The binder, a nanobody, covers a largely hydrophobic surface of a DUF4426 domain-containing protein from Gammaproteobacteria. There, strands rich in aromatic side chains meet short helices, with polar and charged residues around the rim.

Target sequence: MRYTKPSLLSVFLGLLIYCLSINSHAQEARELGKPYEEFGEYKIFFSVFNSSFIPPEIAKAYELVRGSNRALVNIAVLKNGQIRGSKAAVSGEFKNLIQQTRELEFKEIKEQNAVYYLAPLRFDNEEVIHFNITVTPEGSEESHSFSFHRKMNTD

Starting nanobody: EVQLVESGGGVVQPGRSLRLSCAASGFTISSLYMHWVRQAPGKGLEWIGNINFRGRTEYNPSLKSLVTISRDDSTNTLYLQMNSLRAEDTAIYYCARSLFPAGNIPDFDYWGKGTLVTVSS

A model of the two together, with the target as the first chain:
């Protein structure tokens, strides 16, 4: 018999290398992913994170509620060539898997050299939430709307 | 008034180690997220890593084995330890702060003026 199957050791070693590559790619994808929508001369950055990632003193100062089933949507608008965020009108809504739609209530955060927007939401563990966001940069007559989804996990 | 002042830059030979400092005033560095960011000549900003209000660190995967971020709460000072320096590590190094885990440049509300590190024979 001239053909042999790959040994179990060869398959096991290949799987181990694949697992290591997956971990590296997941970290690199987070750093290299597309964290923004382009809109003319603007980049609109968006993220969702658990409310416990906000330091308690900051949550108190901005009247944000921290909780295991609470998250924040962050929107920041950057004009090309600048490092400081731009003011904008930001609105949005989120929808859960059973089609309930709720509005996102964005608060403007101004920390001397930064401008961005945070909106709280409540979620159930492992819920997939769909977001629709509309941004109108200050001084622009045009708006940009975009959508994304996130699987939410309690902490 | 919030201020961030980096120090410890200079000319260093390849293969050596260097520790940068960021002295903070006007706030407590253990109350939020502190970051290191660098910019090599002719290149964009590169995020190095952060330390959060609980003292946990997160690093750019491409730099994780070469750098360590720490802080001293009693002196309100952030540190960046860099090892095995190479010419490609030549850059202006900035410290910055954010209210949450920043993945985006506009989330940094205060930046230092930077300190230059030149890795050269």
């Amino acid at each position: 018999m001239r053909y042999t199957k790959p040994s179990l050791l060869s398959v096991f070693l290949g799987l181990l290398i694949y697992c290591l590559s997956i971990n590296s790619h997941a970290q690199e994808a987070r750093e290299l992913g597309k964290p923004y929508e382009e809109f003319g001369e603007y980049k609109i950055f968006f993220s969702v994170f658990n409310s416990s990632f906000i330091p308690p003193e900051i949550a108190k100062a901005y009247e944000l509620v921290r909780g295991s089933n609470r998250a924040l949507v962050n929107i920041a608008v950057l004009k090309n060539g600048q490092i400081r965020g731009s003011k904008a009108a930001v609105s949005g809504e989120f929808k859960n898997l059973i089609q309930q739609t709720r509005e996102l209530e964005f608060k403007e955060i101004k920390e001397q050299n930064a401008v961005y927007y945070l909106a709280p939401l409540r979620f159930d563990n492992e819920e997939v939430i769909h977001f629709n966001i509309t941004v109108t940069p200050e001084g622009s007559e045009e708006s940009h709307s975009f959508s994304f989804h996130r699987k939410m996990n309690t902490d | 008034e919030v201020q961030l002042v980096e120090s410890g830059g200079g000319v260093v030979q390849p293969g050596r180690s260097l520790r940068l400092s960021c002295a903070a005033s006007g706030f407590t560095i253990s109350s939020l997220y502190m970051h290191w960011v660098r910019q090599a000549p002719g290149k964009g900003l590169e995020w190095i890593g952060n330390i959060n209000f609980r003292g946990r660190t997160e690093y750019n995967p491409s730099l994780k084995s070469l750098v360590t971020i720490s802080r001293d709460d009693s002196t309100n000072t952030l540190y960046l330890q860099m090892n095995s320096l190479r010419a490609e590590d030549t850059a202006i190094y900035y410290c910055a702060r954010s209210l949450f885990p920043a993945g985006n440049i506009p989330d940094f509300d205060y930046w230092g003026k930077g300190t230059l590190v030149t890795v050269s024979s």

Residues are numbered sequentially along each chain, not by an antibody scheme. The nanobody's CDR3 lies across target Phe45, Phe49, Asn74 and Tyr116, while CDR1 and CDR2 meet the target stretch from Phe53 to Pro56. Every structure and binding effect here comes from computation, not measurement. Each variant is compared with the baseline, the best design so far.

## Variant 1

The first variant is p.Leu32Ser + p.Arg54Asp + p.Asn104His + p.Asp107Gly. Beforehand, binder Leu32 grazes target Pro55, Arg54 sits near target Arg66, Asn104 rests on target Phe45, and Asp107 hydrogen-bonds to target Asn74. The variant ranks far lower and is discarded. It cannot be placed reliably on the target, so contacts cannot show which substitution is responsible.

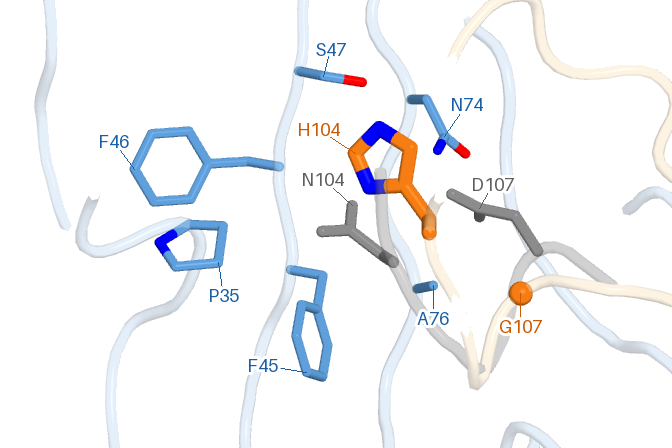
Substitutions p.Asn104His + p.Asp107Gly, overlaid on the baseline pose, with old side chains gray, new ones orange, and target residues including Phe45 and Asn74 blue. Only one of the repeated predictions is pictured each time, with dashes for its possible hydrogen bonds; the discussion ignores those that don't recur across predictions.

## Variant 2

In CDR1, p.Ser31Val replaces a serine that brushes target Pro55. Predicted binding is about the same, so serine stays. Valine meets target Glu57 while binder Leu99 loses target Glu111, possibly an even trade.

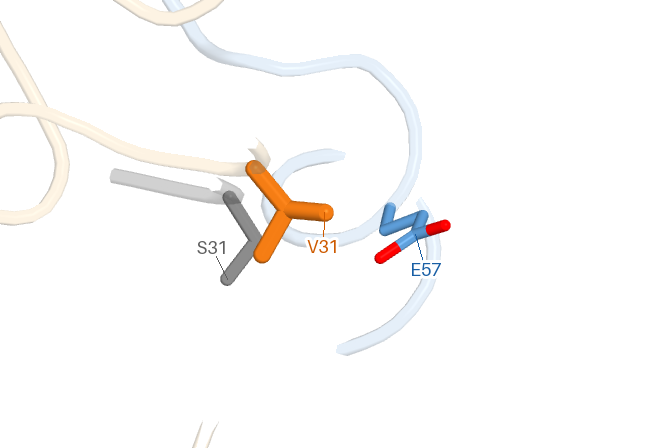
Substitution p.Ser31Val beside target Glu57.

## Variant 3

Next comes p.Tyr33Trp + p.Phe53His + p.Asn104Tyr + p.Pro106Ala. Binder Tyr33 hydrogen-bonds to the backbone of target Phe53, and the binder's own Phe53 covers target Ile54, Pro55 and Pro56. Binder Asn104 and Pro106 share target Phe45. The combination is predicted to bind far worse and is dropped. No dependable pose emerges, leaving the cause open.

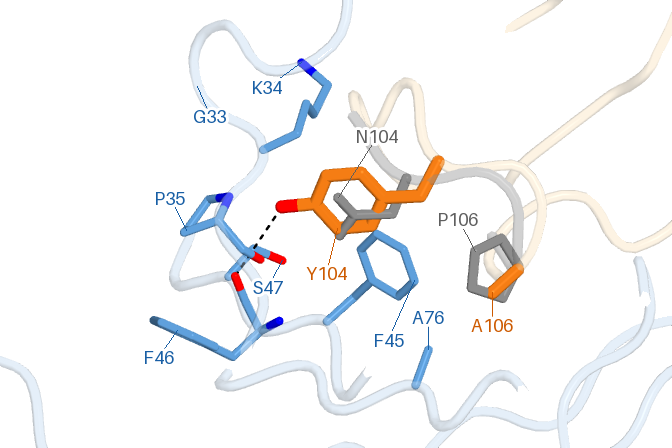
Substitutions p.Asn104Tyr + p.Pro106Ala near target Phe45 and Ala76.

## Variant 4

In p.Tyr59Leu + p.Asn104Tyr, the old tyrosine has no lasting target contact, and the asparagine touches target Phe45. The pair is expected to hurt and is not kept. Binder Tyr104 adds target Leu32 and Lys34, so the contacts do not explain the loss. Tyr59 might support the nanobody's own fold.

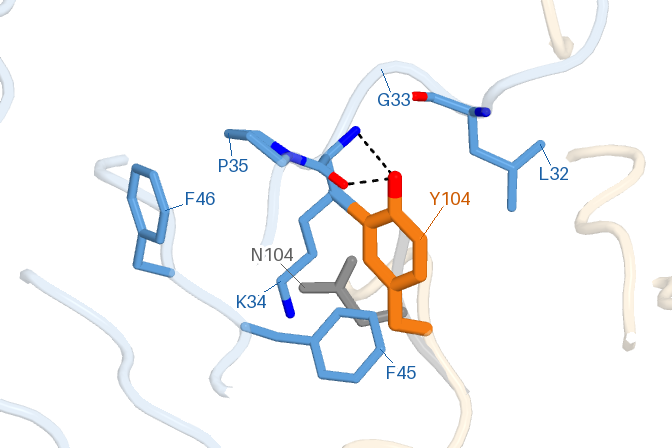
Substitution p.Asn104Tyr with target Leu32, Lys34 and Phe45.

## Variant 5

On its own, p.Arg54Asp reverses a positive CDR2 charge lying close to target Arg66. The variant is predicted to bind more weakly, so arginine remains. Aspartate finds no steady partner: an apparent repulsion does not necessarily become a salt bridge when one charge is flipped.

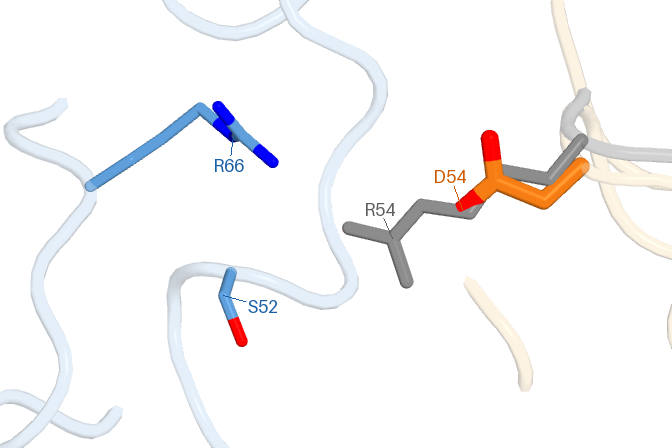
Substitution p.Arg54Asp with target Ser52 and Arg66.

## Variant 6

In CDR3, p.Asp107Asn neutralizes the side chain that hydrogen-bonds to target Asn74. This variant is predicted to bind more tightly and becomes the baseline. Asparagine keeps the bond and lies against target Tyr116. As the pose shifts, binder Phe100 reaches target Leu118 and binder Asp109 pairs backbones with target Asn113, though binder Tyr110 loses its bond to target Gln112. A neutral amide probably costs less than a carboxylate to withdraw from water here.

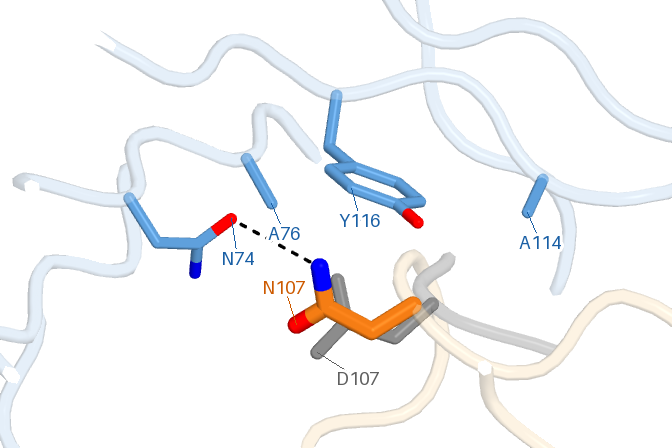
Substitution p.Asp107Asn with target Asn74 and Tyr116.

## Variant 7

Now p.Asn104Tyr comes alone, replacing an asparagine that touches target Lys34 and Phe45. It ranks about level, and the baseline stands. Tyrosine contacts target Phe45 and Ser47 and hydrogen-bonds to the backbone of target Phe46, without evident net benefit.

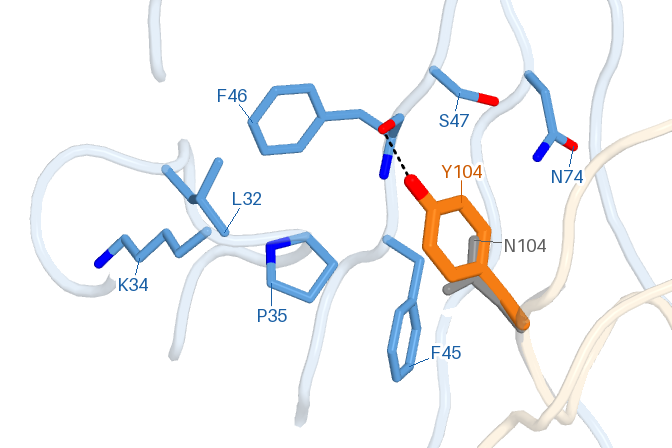
Substitution p.Asn104Tyr with target Phe45, Phe46 and Ser47.

## Variant 8

The pair p.Ser31Leu + p.Pro106Ala replaces a serine skimming target Pro55 and Ile58 and a proline seated on target Phe45, Ala76 and Leu78. It is predicted to stabilize the complex, and both substitutions are carried forward. Leucine meets target Glu57, while alanine makes only light contacts in a shifted pose. Either added CDR1 contact or a more flexible CDR3 could be responsible.

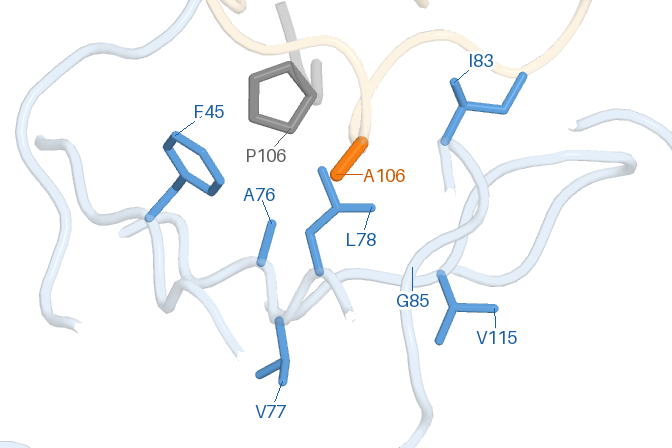
Substitution p.Pro106Ala with target Phe45, Ala76 and Leu78.

## Variant 9

CDR3 takes p.Ala102Val + p.Asn104Asp + p.Ile105Val + p.Asn107Phe. In the baseline binder, Ala102 has no steady partner, Asn104 touches target Phe45, Ile105 meets target Leu32, Leu78 and Ile83, and Asn107 bonds to target Asn74. Predicted binding is much weaker, and the set is rejected. Binder Val102 and Phe107 gain contacts, but Val105 disengages and the hydrogen bond disappears. Covering target Asn74 without a polar partner may be costly, although nothing isolates that effect.

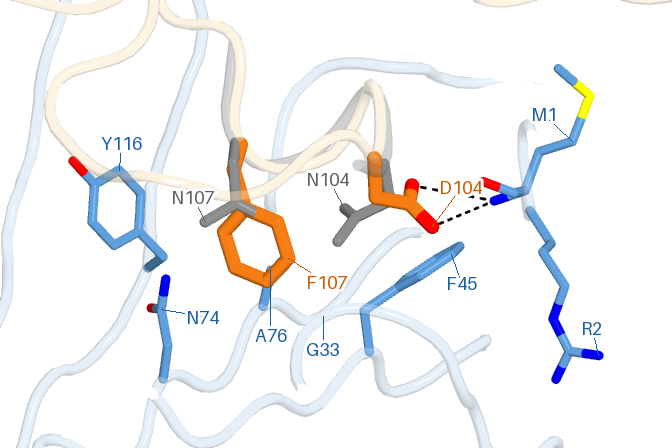
Substitutions p.Asn107Phe + p.Asn104Asp with target Phe45, Asn74 and Tyr116, the old binder overlaid on the new pose.

## Variant 10

Two side chains shrink in p.Phe100Val + p.Ile105Val. Binder Phe100 spans target Phe49, Ile54, Ile58, Tyr62, Leu64, Tyr116 and Leu118, while Ile105 meets target Leu32, Leu78 and Ile83. Predicted binding hardly changes, so the baseline holds. Val100 retains target Phe49, Ile54 and Tyr116, Val105 grazes target Leu78, and binder Tyr33 settles onto target Phe53. The shifted pose may compensate for the lost bulk.

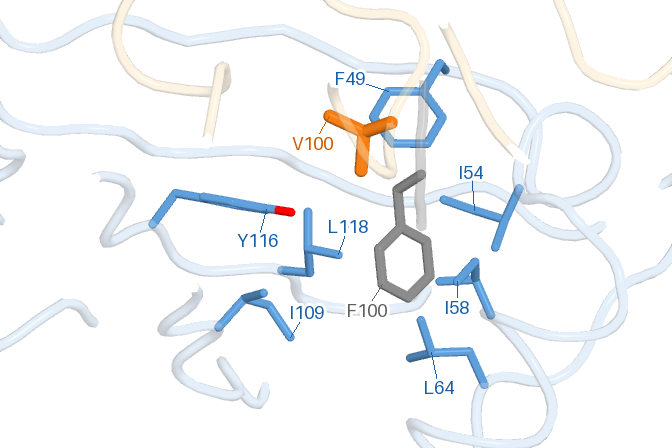
Substitution p.Phe100Val with target Phe49, Ile54 and Tyr116.

## Variant 11

This variant is p.Leu31Pro + p.Arg56Lys + p.Phe108Leu + p.Tyr110Met. Binder Leu31 contacts target Glu57, Arg56 has no steady partner, Phe108 brushes target Asn113 and Ala114, and Tyr110 leans on target Gln112. It ranks far lower and is set aside. Met110 keeps its neighbor, but Pro31 makes only glancing contact, and binder Phe100 loses target Ile58 and Tyr62. Proline may distort CDR1, or Leu108 may support CDR3 poorly.

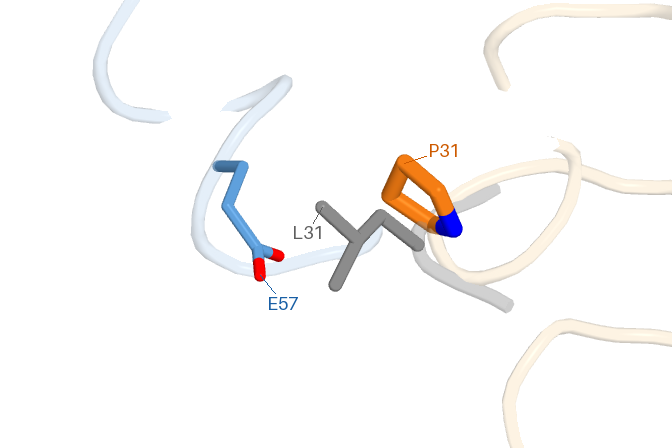
Substitution p.Leu31Pro beside target Glu57.

## Variant 12

With p.Leu99Phe + p.Pro101Ile, the binder exchanges a leucine against target Ile58, Tyr62 and Glu111, and a proline against target Phe49 and Phe53. The pair is predicted to destabilize the complex greatly and is dropped. Phe99 keeps the same partners, but Ile101 loses target Phe49, and binder Phe100 loses target Ile58, Tyr62 and Leu64. Extra bulk or lost proline rigidity may reshape the loop.

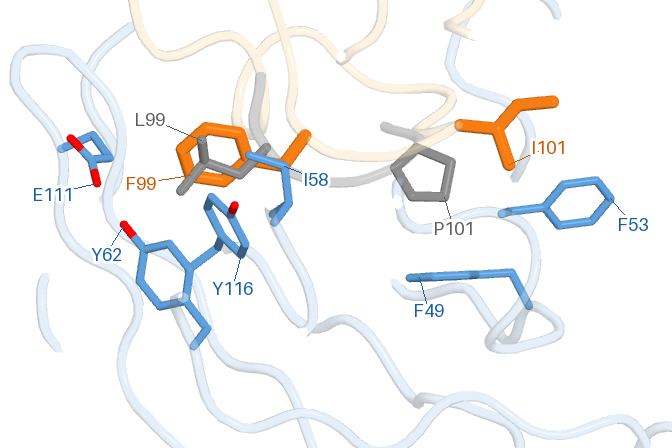
Substitutions p.Leu99Phe + p.Pro101Ile with target Phe49, Phe53, Ile58 and Tyr62.

## Variant 13

Larger side chains arrive with p.Pro101Trp + p.Ala102His + p.Gly103Met + p.Ile105Phe. Binder Pro101 and Ile105 occupy the hydrophobic sites already described, Ala102 lacks a partner, and Gly103 skims target Glu31 through Lys34. The variant is predicted to bind worse and is not retained. Trp101 keeps proline's partners and Met103 reaches target Lys34 and Ser47, but Phe105 loses target Leu78 and Ile83. The loop may accommodate this much bulk poorly.

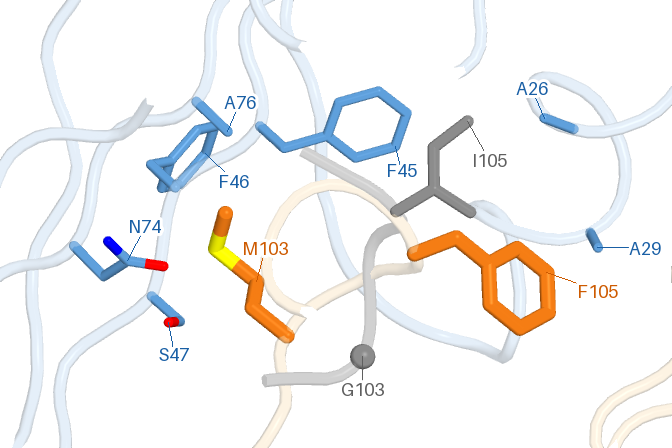
Substitutions p.Gly103Met + p.Ile105Phe with target Phe45, Phe46 and Ser47.

## Variant 14

Here the substitutions are p.Leu32Phe + p.Phe100Val + p.Asn104Tyr + p.Ile105Val. Binder Leu32 grazes target Pro55, Phe100 fills the patch around target Phe49, Asn104 touches target Phe45, and Ile105 meets target Leu32, Leu78 and Ile83. The variant ranks higher and becomes the baseline.

In the shifted pose, binder Phe32 meets target Ile58, Val100 contacts target Phe49 and Leu118, and Val105 touches only lightly. Tyr104 lies along target Phe45 to Ser47, bonding to the Phe46 backbone, and binder Tyr110 gains a hydrogen bond to target Glu111. The CDR3 substitutions are neutral in variants 7 and 10, suggesting that Phe32 or the combination makes the difference.

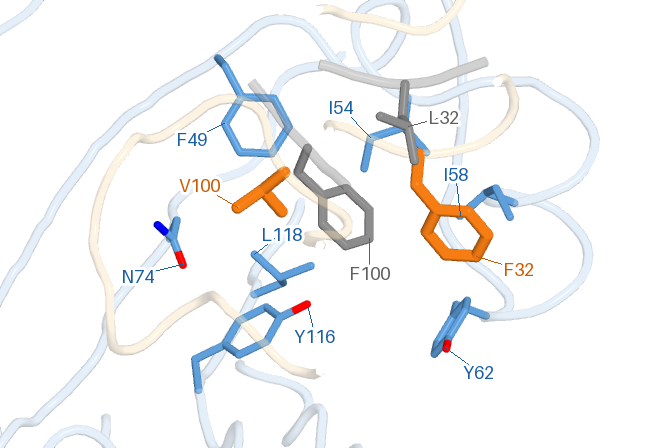
Substitutions p.Phe100Val + p.Leu32Phe with target Phe49, Ile58 and Leu118.

## Variant 15

In CDR1, p.Tyr33Ala removes a side chain that rests on target Phe53 and hydrogen-bonds to its backbone. The variant ranks about the same, and tyrosine stays. Alanine makes no steady contact, but binder Leu31 reaches target Pro55, Leu99 meets target Ile54, and Arg54 bonds to the backbone of target Ser52, perhaps offsetting the loss.

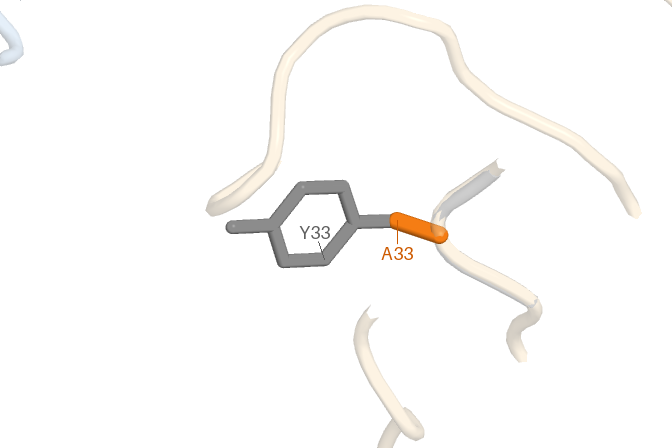
Substitution p.Tyr33Ala, with the old binder overlaid on the new pose.

## Variant 16

The pair p.Val100Phe + p.Tyr104Asn restores two starting residues, replacing the valine on target Phe49 and Leu118 and the tyrosine along target Phe45 to Ser47. It is expected to hurt severely and is rejected. Phe100 touches more of the target, but Asn104 keeps only target Phe45 and lacks the backbone bond. Target Glu111 loses its bond to binder Tyr110 and lies near the like charge of binder Asp109. Val100, Tyr104 or both apparently matter in this background.

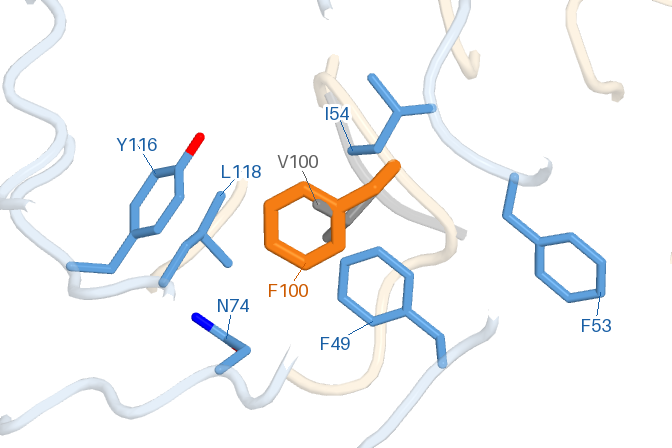
Substitution p.Val100Phe with target Phe49, Tyr116 and Leu118, the old binder overlaid on the new pose.

## The resulting design

The best design is variant 14, predicted to bind far better than the start, with a confidently modelled interface. It carries p.Ser31Leu + p.Leu32Phe + p.Phe100Val + p.Asn104Tyr + p.Ile105Val + p.Pro106Ala + p.Asp107Asn.

Final sequence: EVQLVESGGGVVQPGRSLRLSCAASGFTISLFYMHWVRQAPGKGLEWIGNINFRGRTEYNPSLKSLVTISRDDSTNTLYLQMNSLRAEDTAIYYCARSLVPAGYVANFDYWGKGTLVTVSS

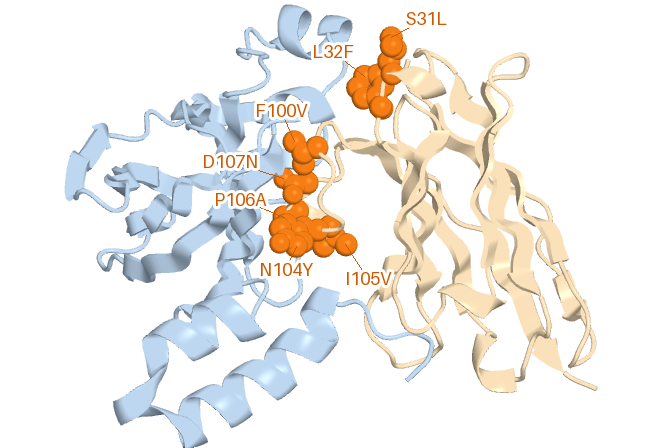
The final complex, with the target pale blue, the binder pale orange and substituted side chains as orange spheres.

The predictions favor a neutral hydrogen-bonding side chain at binder position 107, facing target Asn74, the only gain traced to a single substitution. They also favor hydrophobic residues at binder positions 31 and 32 against target Ile58, and a compact Leu99, Val100 and Pro101 over the patch formed by target Phe49, Phe53, Ile58, Tyr62 and Leu118. Binder Tyr104 suits the target strand from Phe45 to Ser47 in combination with these residues and small side chains at 105 and 106. Binder Tyr33 appears dispensable despite its hydrogen bond.

The predictions disfavor aspartate at binder position 54, and combinations that crowd CDR3 with bulk, replace Pro101 or remove the polar group at 107. On this surface, additional contacts alone do not ensure tighter predicted binding.